# Side-chain replacements in a minibinder against ComFB

The target is the late competence development protein ComFB, from Bacillota.

Target sequence: MIRNYIELTVEETVDDVIQKYKEKNPNTCTCARCRLDTMAIALNNLPTRYVVTNEGEIYTKVAMDLVGGRAQIVAAILNAIKIVQSNPRH

Starting binder sequence: SSDPLIEAVERAIRELERGIARLKRLVARAARAGDERARRRHMRNLRENQRSHRMALGDHAEFMAE

Modelled complex:
Amino acid sequence: MIRNYIELTVEETVDDVIQKYKEKNPNTCTCARCRLDTMAIALNNLPTRYVVTNEGEIYTKVAMDLVGGRAQIVAAILNAIKIVQSNPRH
Amino acid sequence: SSDPLIEAVERAIRELERGIARLKRLVARAARAGDERARRRHMRNLRENQRSHRMALGDHAEFMAE
Repeated sequence: MIRNYIELTVEETVDDVIQKYKEKNPNTCTCARCRLDTMAIALNNLPTRYVVTNEGEIYTKVAMDLVGGRAQIVAAILNAIKIVQSNPRH
Repeated sequence: SSDPLIEAVERAIRELERGIARLKRLVARAARAGDERARRRHMRNLRENQRSHRMALGDHAEFMAE
């Protein structure tokens, strides 16, 4: 099965980053729409990394960890949070 | 300070800087070997890390100014 590893990692990471942001910015909206908008903006600012399930995911994860790949995802999520919270759709 | 958001941004900045340094070495190695496919791959990853690094630096500056 082919999966976008970047999408999977954003799904794993977004809530932790939003929570840290809310601790510093108490007015942060954490509703489902803001969460999805945050993920969408982050994903549109990240490259894709398609992998075959299992071995492919392991290889891609190691390569990203070795060259700052997870840090790219955190940075993209933070940027997305700022955009969403400055222009709430609700 | 024990601000988890600032700590996360600072950690990301350090990780990106290490990644950028490594990617520059990988680009140079691929160029010396004449491996154009690898060189282009490492250059693409380098540009992506540099973009994320600029974003993280901007966030850090903003959070520190508050």

Every structure and binding effect described here is a computational prediction, not a measurement.

## The edges of the interface and the binder's tail

What happens when the binder's Arg22 changes to Ile? In the starting design, which is the first baseline, this helix 1 arginine rests against the target's Val67. Predicted affinity falls sharply. The variant has no reliable bound arrangement, so its contacts are unknown. Isoleucine seems a natural partner for valine, but it may lack the reach of arginine's long side chain.

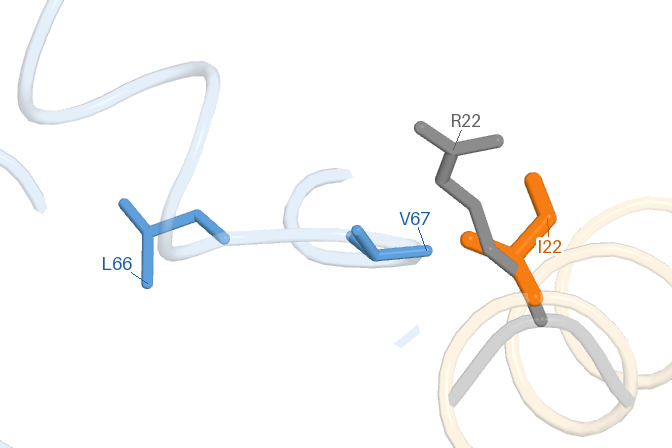
The binder's Arg22 to Ile, with the old side chain in gray, the new one in orange, and the target's Leu66 and Val67 in blue. In every panel, a dashed line is a polar contact in that particular model; the text goes by what most predictions agree on, which may be fewer bonds.

How does the binder fare with Arg51 to Gly, Glu62 to Arg and Glu66 to Val together? On helix 2, Arg51 hydrogen-bonds to the target's Asn45, and Glu62 forms a salt bridge with the target's Lys82. Glu66, in the tail, only grazes the target's Lys24 and Asn25. Predicted binding is greatly reduced, and no dependable complex emerges. Lost hydrogen bonds, a helix loosened by glycine and repulsion from Lys82 are all plausible causes that this trial cannot separate.

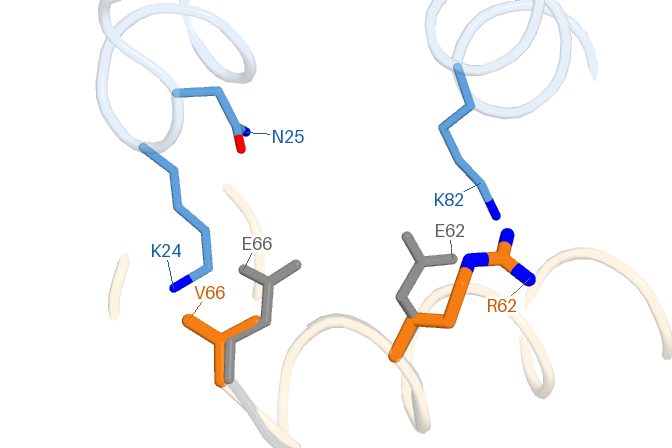
Glu62 to Arg and Glu66 to Val, overlaid on the baseline's pose beside the target's Lys24, Asn25 and Lys82.

What does Glu66 to Gln do alone? The binder's terminal glutamate makes only glancing contact with the target's Lys24 and Asn25. Predicted binding is improved, and this variant becomes the baseline. Gln66 lies against Lys24. The glutamate has no salt bridge to give up, and a neutral amide of similar size may settle more easily along the lysine's side chain.

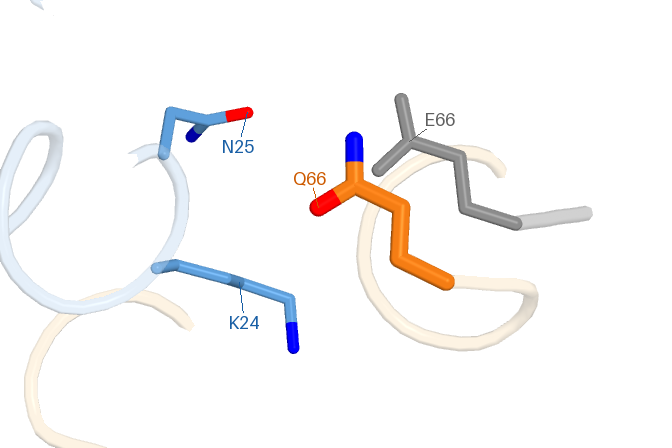
Glu66 to Gln, near the target's Lys24 and Asn25.

What follows from Gln66 to His at the same position? The baseline's glutamine lies along the target's Lys24. Predicted affinity decreases, so Gln66 stays. Histidine only brushes the lysine, which suggests that a rigid ring follows this surface less well than a flexible amide.

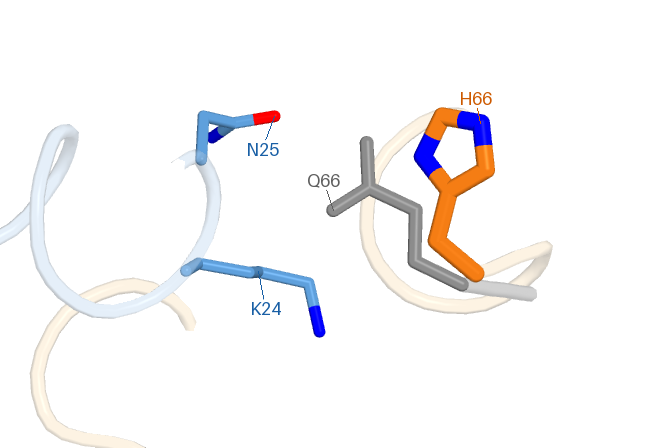
Gln66 to His, with the target's Lys24 and Asn25.

## Facing the target's helices

What is the effect of Arg11 to Ala in the binder's helix 1? The arginine holds its positive charge close to that of the target's Lys20. Predicted binding is essentially unchanged, and the baseline keeps Arg11. Alanine makes no lasting contact with the target. Any repulsion it removes is probably mild, perhaps because both long side chains can bend away into water.

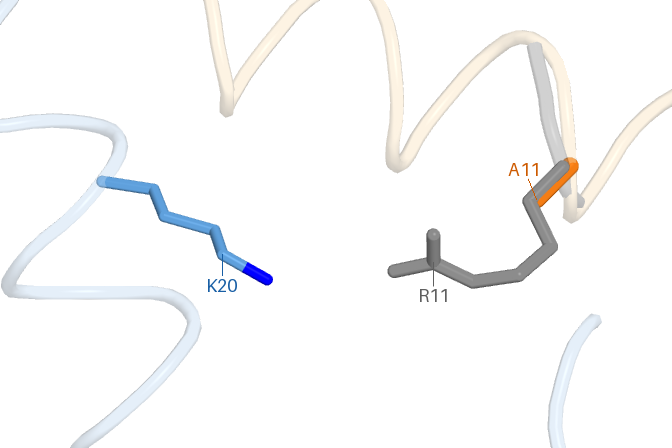
Arg11 to Ala, beside the target's Lys20.

How does the binder respond to Leu16 to Gln? This helix 1 leucine sits against the target's Ala71. There is a large fall in predicted affinity, and the binder can no longer be placed with confidence. Leucine probably shields a small nonpolar patch, where a polar amide would shed water without finding good hydrogen bonds in return.

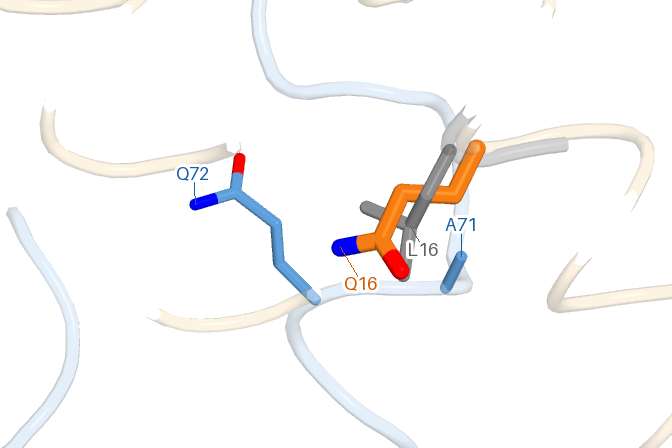
Leu16 to Gln, overlaid on the baseline's pose with the target's Ala71 and Gln72.

What about Ala12 to Met, a turn earlier on the same helix? The binder's alanine also meets the target's Ala71. Predicted binding is strongly reduced. No trustworthy pose is available to inspect, but contact between two alanines implies that the helices approach closely. Methionine may wedge them apart despite being nonpolar.

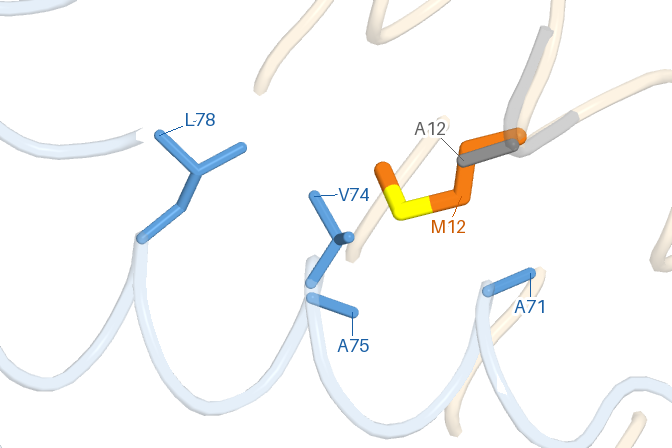
Ala12 to Met, among the target's Ala71, Val74, Ala75 and Leu78.

What does Met55 to Ile do on the binder's helix 2? The methionine leans on the target's Asn79. Predicted affinity decreases steeply. Isoleucine loses that contact and only skims the target's Ala75, while the binder's Ala8 gains contact with the target's Lys20. A shorter side chain that branches near the backbone probably cannot cover the surface that methionine reaches.

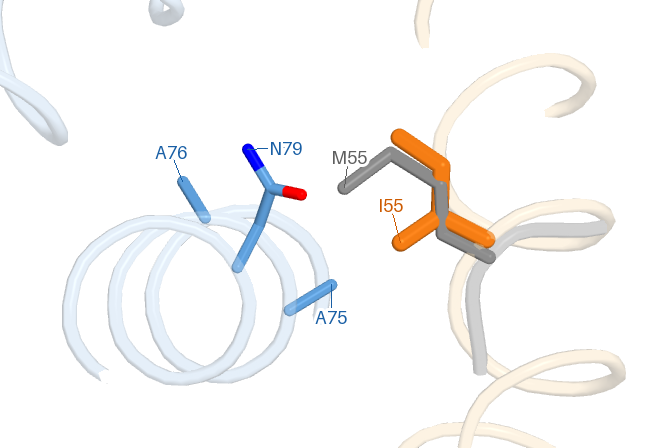
Met55 to Ile, opposite the target's Ala75, Ala76 and Asn79.

## The binder's N-terminus and the target's loops

What comes of combining Asp3 to Tyr, Leu26 to Trp and Asn45 to Val in the binder? Asp3, in the opening loop, forms a salt bridge with the target's Lys24. Leu26 on helix 1 has no consistent target contact, and Asn45 on helix 2 just reaches the target's Arg49. Predicted binding is greatly reduced, leaving the binder's placement uncertain. Losing the salt bridge, adding a bulky ring or removing a polar amide could each contribute.

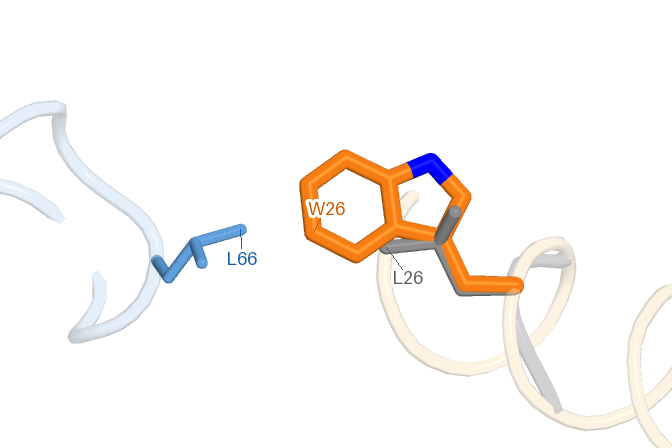
Leu26 to Trp, overlaid on the baseline's pose near the target's Leu66.

How does Leu5 to Arg play out at the start of the binder's helix 1? The leucine nestles among the target's Lys20, Tyr21 and Lys24. Predicted affinity falls a long way, with no well-defined complex. The tyrosine ring and the lysines' carbon chains probably offer a nonpolar seat rimmed with positive charge, which would suit leucine and repel arginine.

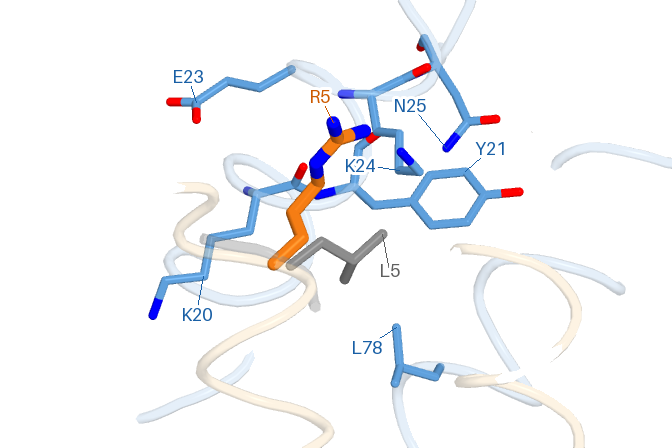
Leu5 to Arg, overlaid on the baseline's pose among target residues including Lys20, Tyr21 and Lys24.

What happens with Glu48 to Lys on the binder's helix 2? The glutamate has only faint contact with the target's Pro47 and Gln72. Predicted binding is severely reduced, and the variant has no reliable pose. The replacement reverses a charge, but the glutamate's sparse contacts do not explain so large an effect.

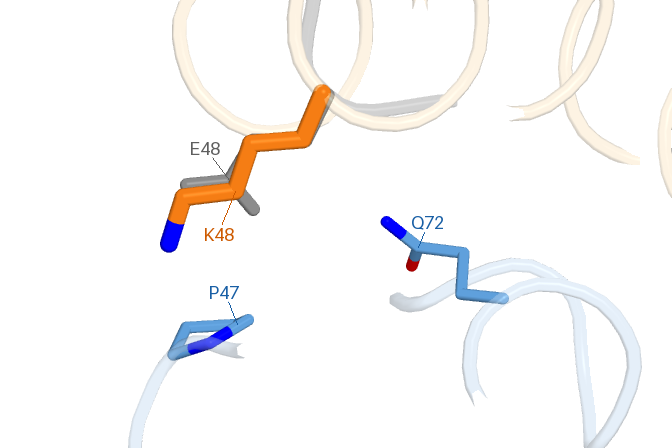
Glu48 to Lys, overlaid on the baseline's pose beside the target's Pro47 and Gln72.

## Along the binder's two helices

What is the effect of Ala56 to Leu? This alanine on the binder's helix 2 makes no regular contact with the target. Predicted affinity rises, and Leu56 joins Gln66 in the baseline. The leucine reaches the target's Ala75, probably filling a gap with nonpolar surface. Unlike the binder's Ala12, which already touches the target, this alanine appears to have room to grow.

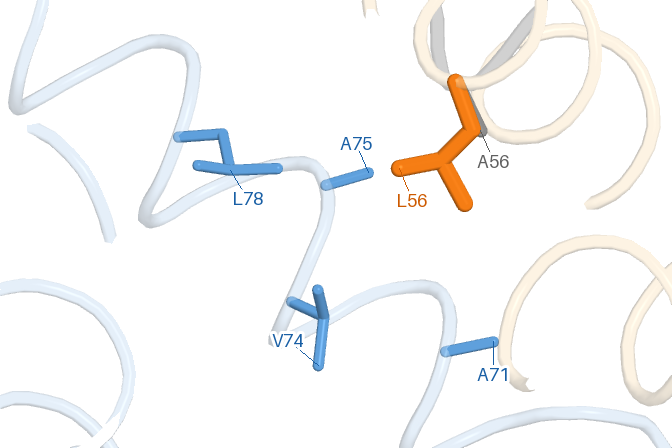
Ala56 to Leu, facing the target's Ala71, Val74, Ala75 and Leu78.

How does the binder fare with Leu23 to Gln? This helix 1 leucine rests on the target's Val67. Predicted binding is about the same, and Leu23 stays. Glutamine keeps only a light touch on the valine, so close packing here seems to matter little. The same replacement is far more costly at the binder's position 16, nearer the middle of the interface.

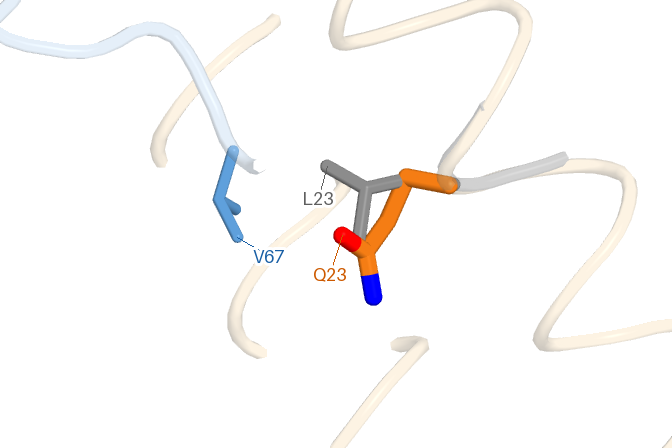
Leu23 to Gln, next to the target's Val67.

What follows from Ser52 to Ala on the binder's helix 2? The serine sits against the target's Gln72. The trial leaves predicted affinity roughly level, and the replacement is not carried forward. Alanine makes the same contact, suggesting that a small side chain is enough and the hydroxyl adds little.

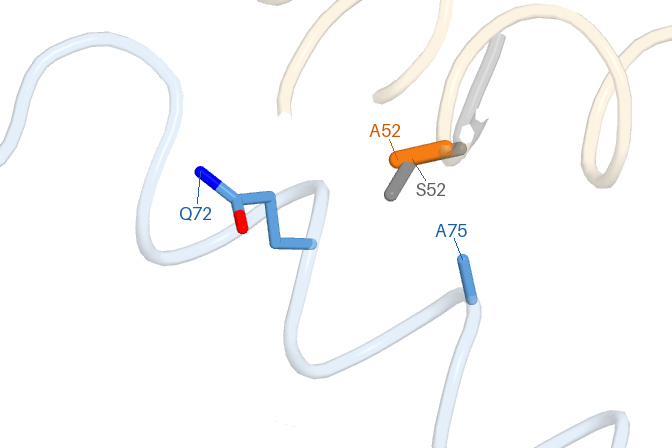
Ser52 to Ala, with the target's Gln72 and Ala75.

What does Arg11 to Ala do now that the baseline contains Leu56? The binder's arginine still lies near the like charge of the target's Lys20. Once more, predicted binding is practically unchanged, and Arg11 remains. Alanine again has no stable target contact, which supports the view that this pair of charges costs little.

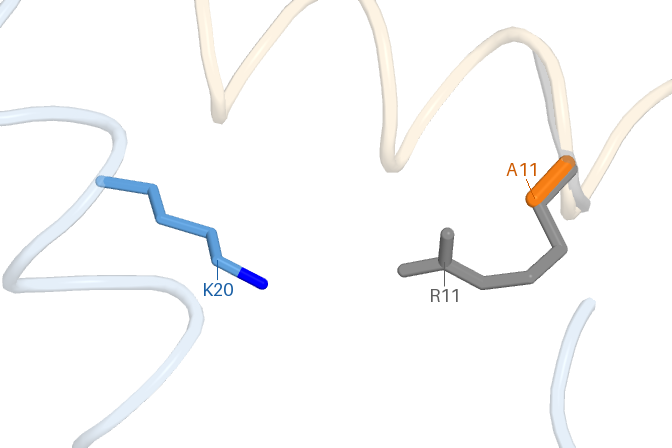
Arg11 to Ala, shown with the target's Lys20.

How does the binder respond to Glu62 to Trp? Near the end of helix 2, the glutamate pairs with the target's Lys82. Predicted affinity decreases sharply. Tryptophan finds no steady partner, and other contacts go too: the binder's Asp3 and Met55 lose their packing against the target's Lys24 and Ala75 respectively, and the binder's Phe63 loses a backbone hydrogen bond to that lysine. The salt bridge may help seat this whole end of the binder.

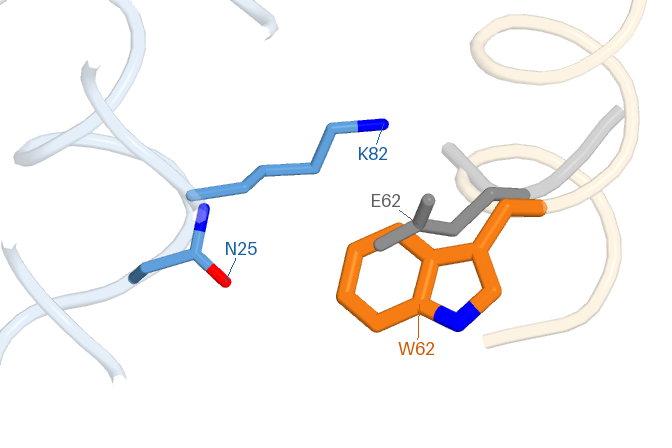
Glu62 to Trp, near the target's Asn25 and Lys82.

## Helix 1 and the region around the target's Pro47

What results from Glu15 to Trp, Glu48 to Thr and Asn49 to Ile together? On the binder's helix 1, Glu15 grazes the target's Gly68, Arg70 and Ala71. On helix 2, Glu48 brushes the target's Pro47 and Gln72, while Asn49 hydrogen-bonds to that glutamine and to the backbone of the target's Val67. Predicted binding is greatly reduced, with no convincing bound pose. Isoleucine's side chain cannot make those hydrogen bonds, which is one likely cause, though either of the other replacements may share the blame.

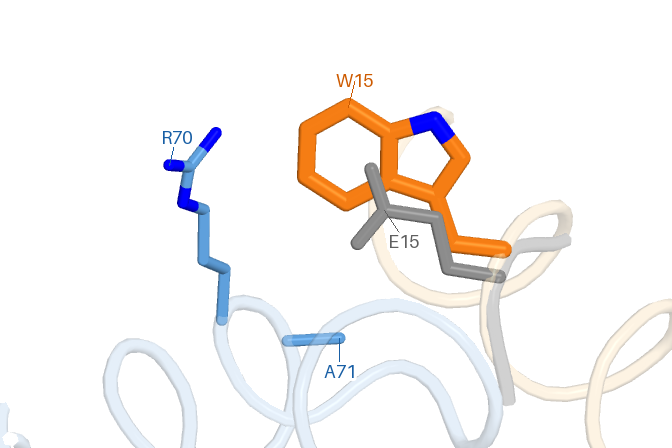
Glu15 to Trp, beside the target's Arg70 and Ala71.

What results from Glu7 to Asn, Ala8 to Leu and Glu48 to Arg together? On the binder's helix 1, Glu7 has no lasting target contact and Ala8 just reaches the target's Lys20. Glu48 on helix 2 lightly meets the target's Pro47 and Gln72. Predicted affinity increases, and all three replacements enter the baseline.

Leu8 fits against the target's Val17, Lys20 and Val74, Arg48 lies on the target's Pro47, and Asn7 has no steady partner. Elsewhere, the binder's Glu15 gains a hydrogen bond to the target's Ala71 backbone, and the binder's Asn45 gains hydrogen bonds to the target's Val67 backbone and Gln72. The binder's Arg11 is also no longer close to Lys20. Leucine filling a nonpolar hollow is a plausible reason for the gain, but no replacement is tested alone. Since arginine is accepted at position 48 here, positive charge by itself is an unlikely explanation for the earlier lysine result.

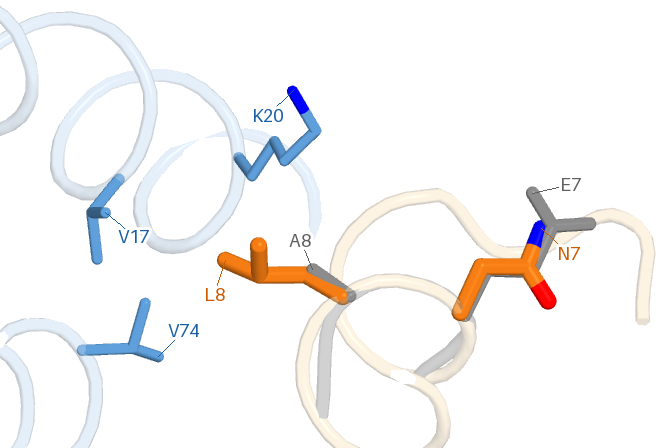
Ala8 to Leu and Glu7 to Asn, with the target's Val17, Lys20 and Val74.

## The whole interface

The best design carries Glu7 to Asn, Ala8 to Leu, Glu48 to Arg, Ala56 to Leu and Glu66 to Gln. Its predicted binding is greatly improved over the starting design, and its interface is modelled with confidence.

Final binder sequence: SSDPLINLVERAIRELERGIARLKRLVARAARAGDERARRRHMRNLRRNQRSHRMLLGDHAEFMAQ

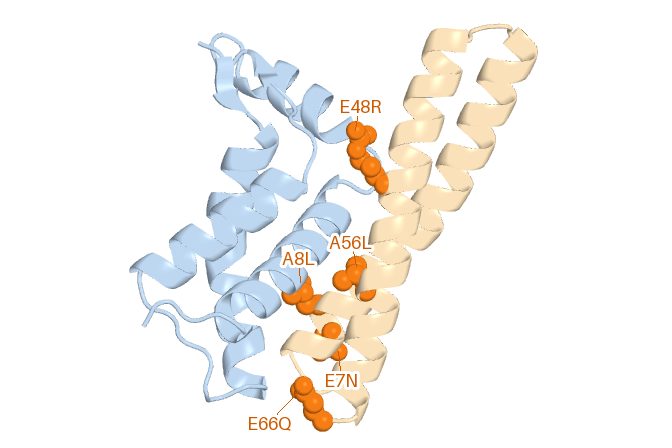
The final complex, with the target in pale blue, the binder in pale orange and the side chains that differ from the start as orange spheres.

The predictions favor a nonpolar binder face whose side chains match the space over the target's helices. Leucine suits binder position 5, by the target's Tyr21, position 16, by its Ala71, and position 56, by its Ala75. Leucine also fits at position 8, by the target's Val17 and Val74, though that evidence comes from a combined trial. Binder position 12 favors a small alanine, and positions 22 and 55 favor the long, flexible arginine and methionine over isoleucine.

Around that face, the predictions favor glutamate at binder position 62 for the target's Lys82, and glutamine at position 66 for its Lys24. The best design also has salt bridges to these lysines from its Asp59 and Asp3, hydrogen bonds from its Asn45 and Asn49 to the target's Val67 backbone, and Arg48 on the target's Pro47, although no trial isolates their value. Binder positions 11, 23 and 52 tolerate the replacements tried.

The changes to avoid, as far as predicted binding goes, are a positive charge at binder position 5, a polar side chain at 16, bulk at 12, short branched side chains at 22 or 55, lysine at 48, and loss of the acid at 62.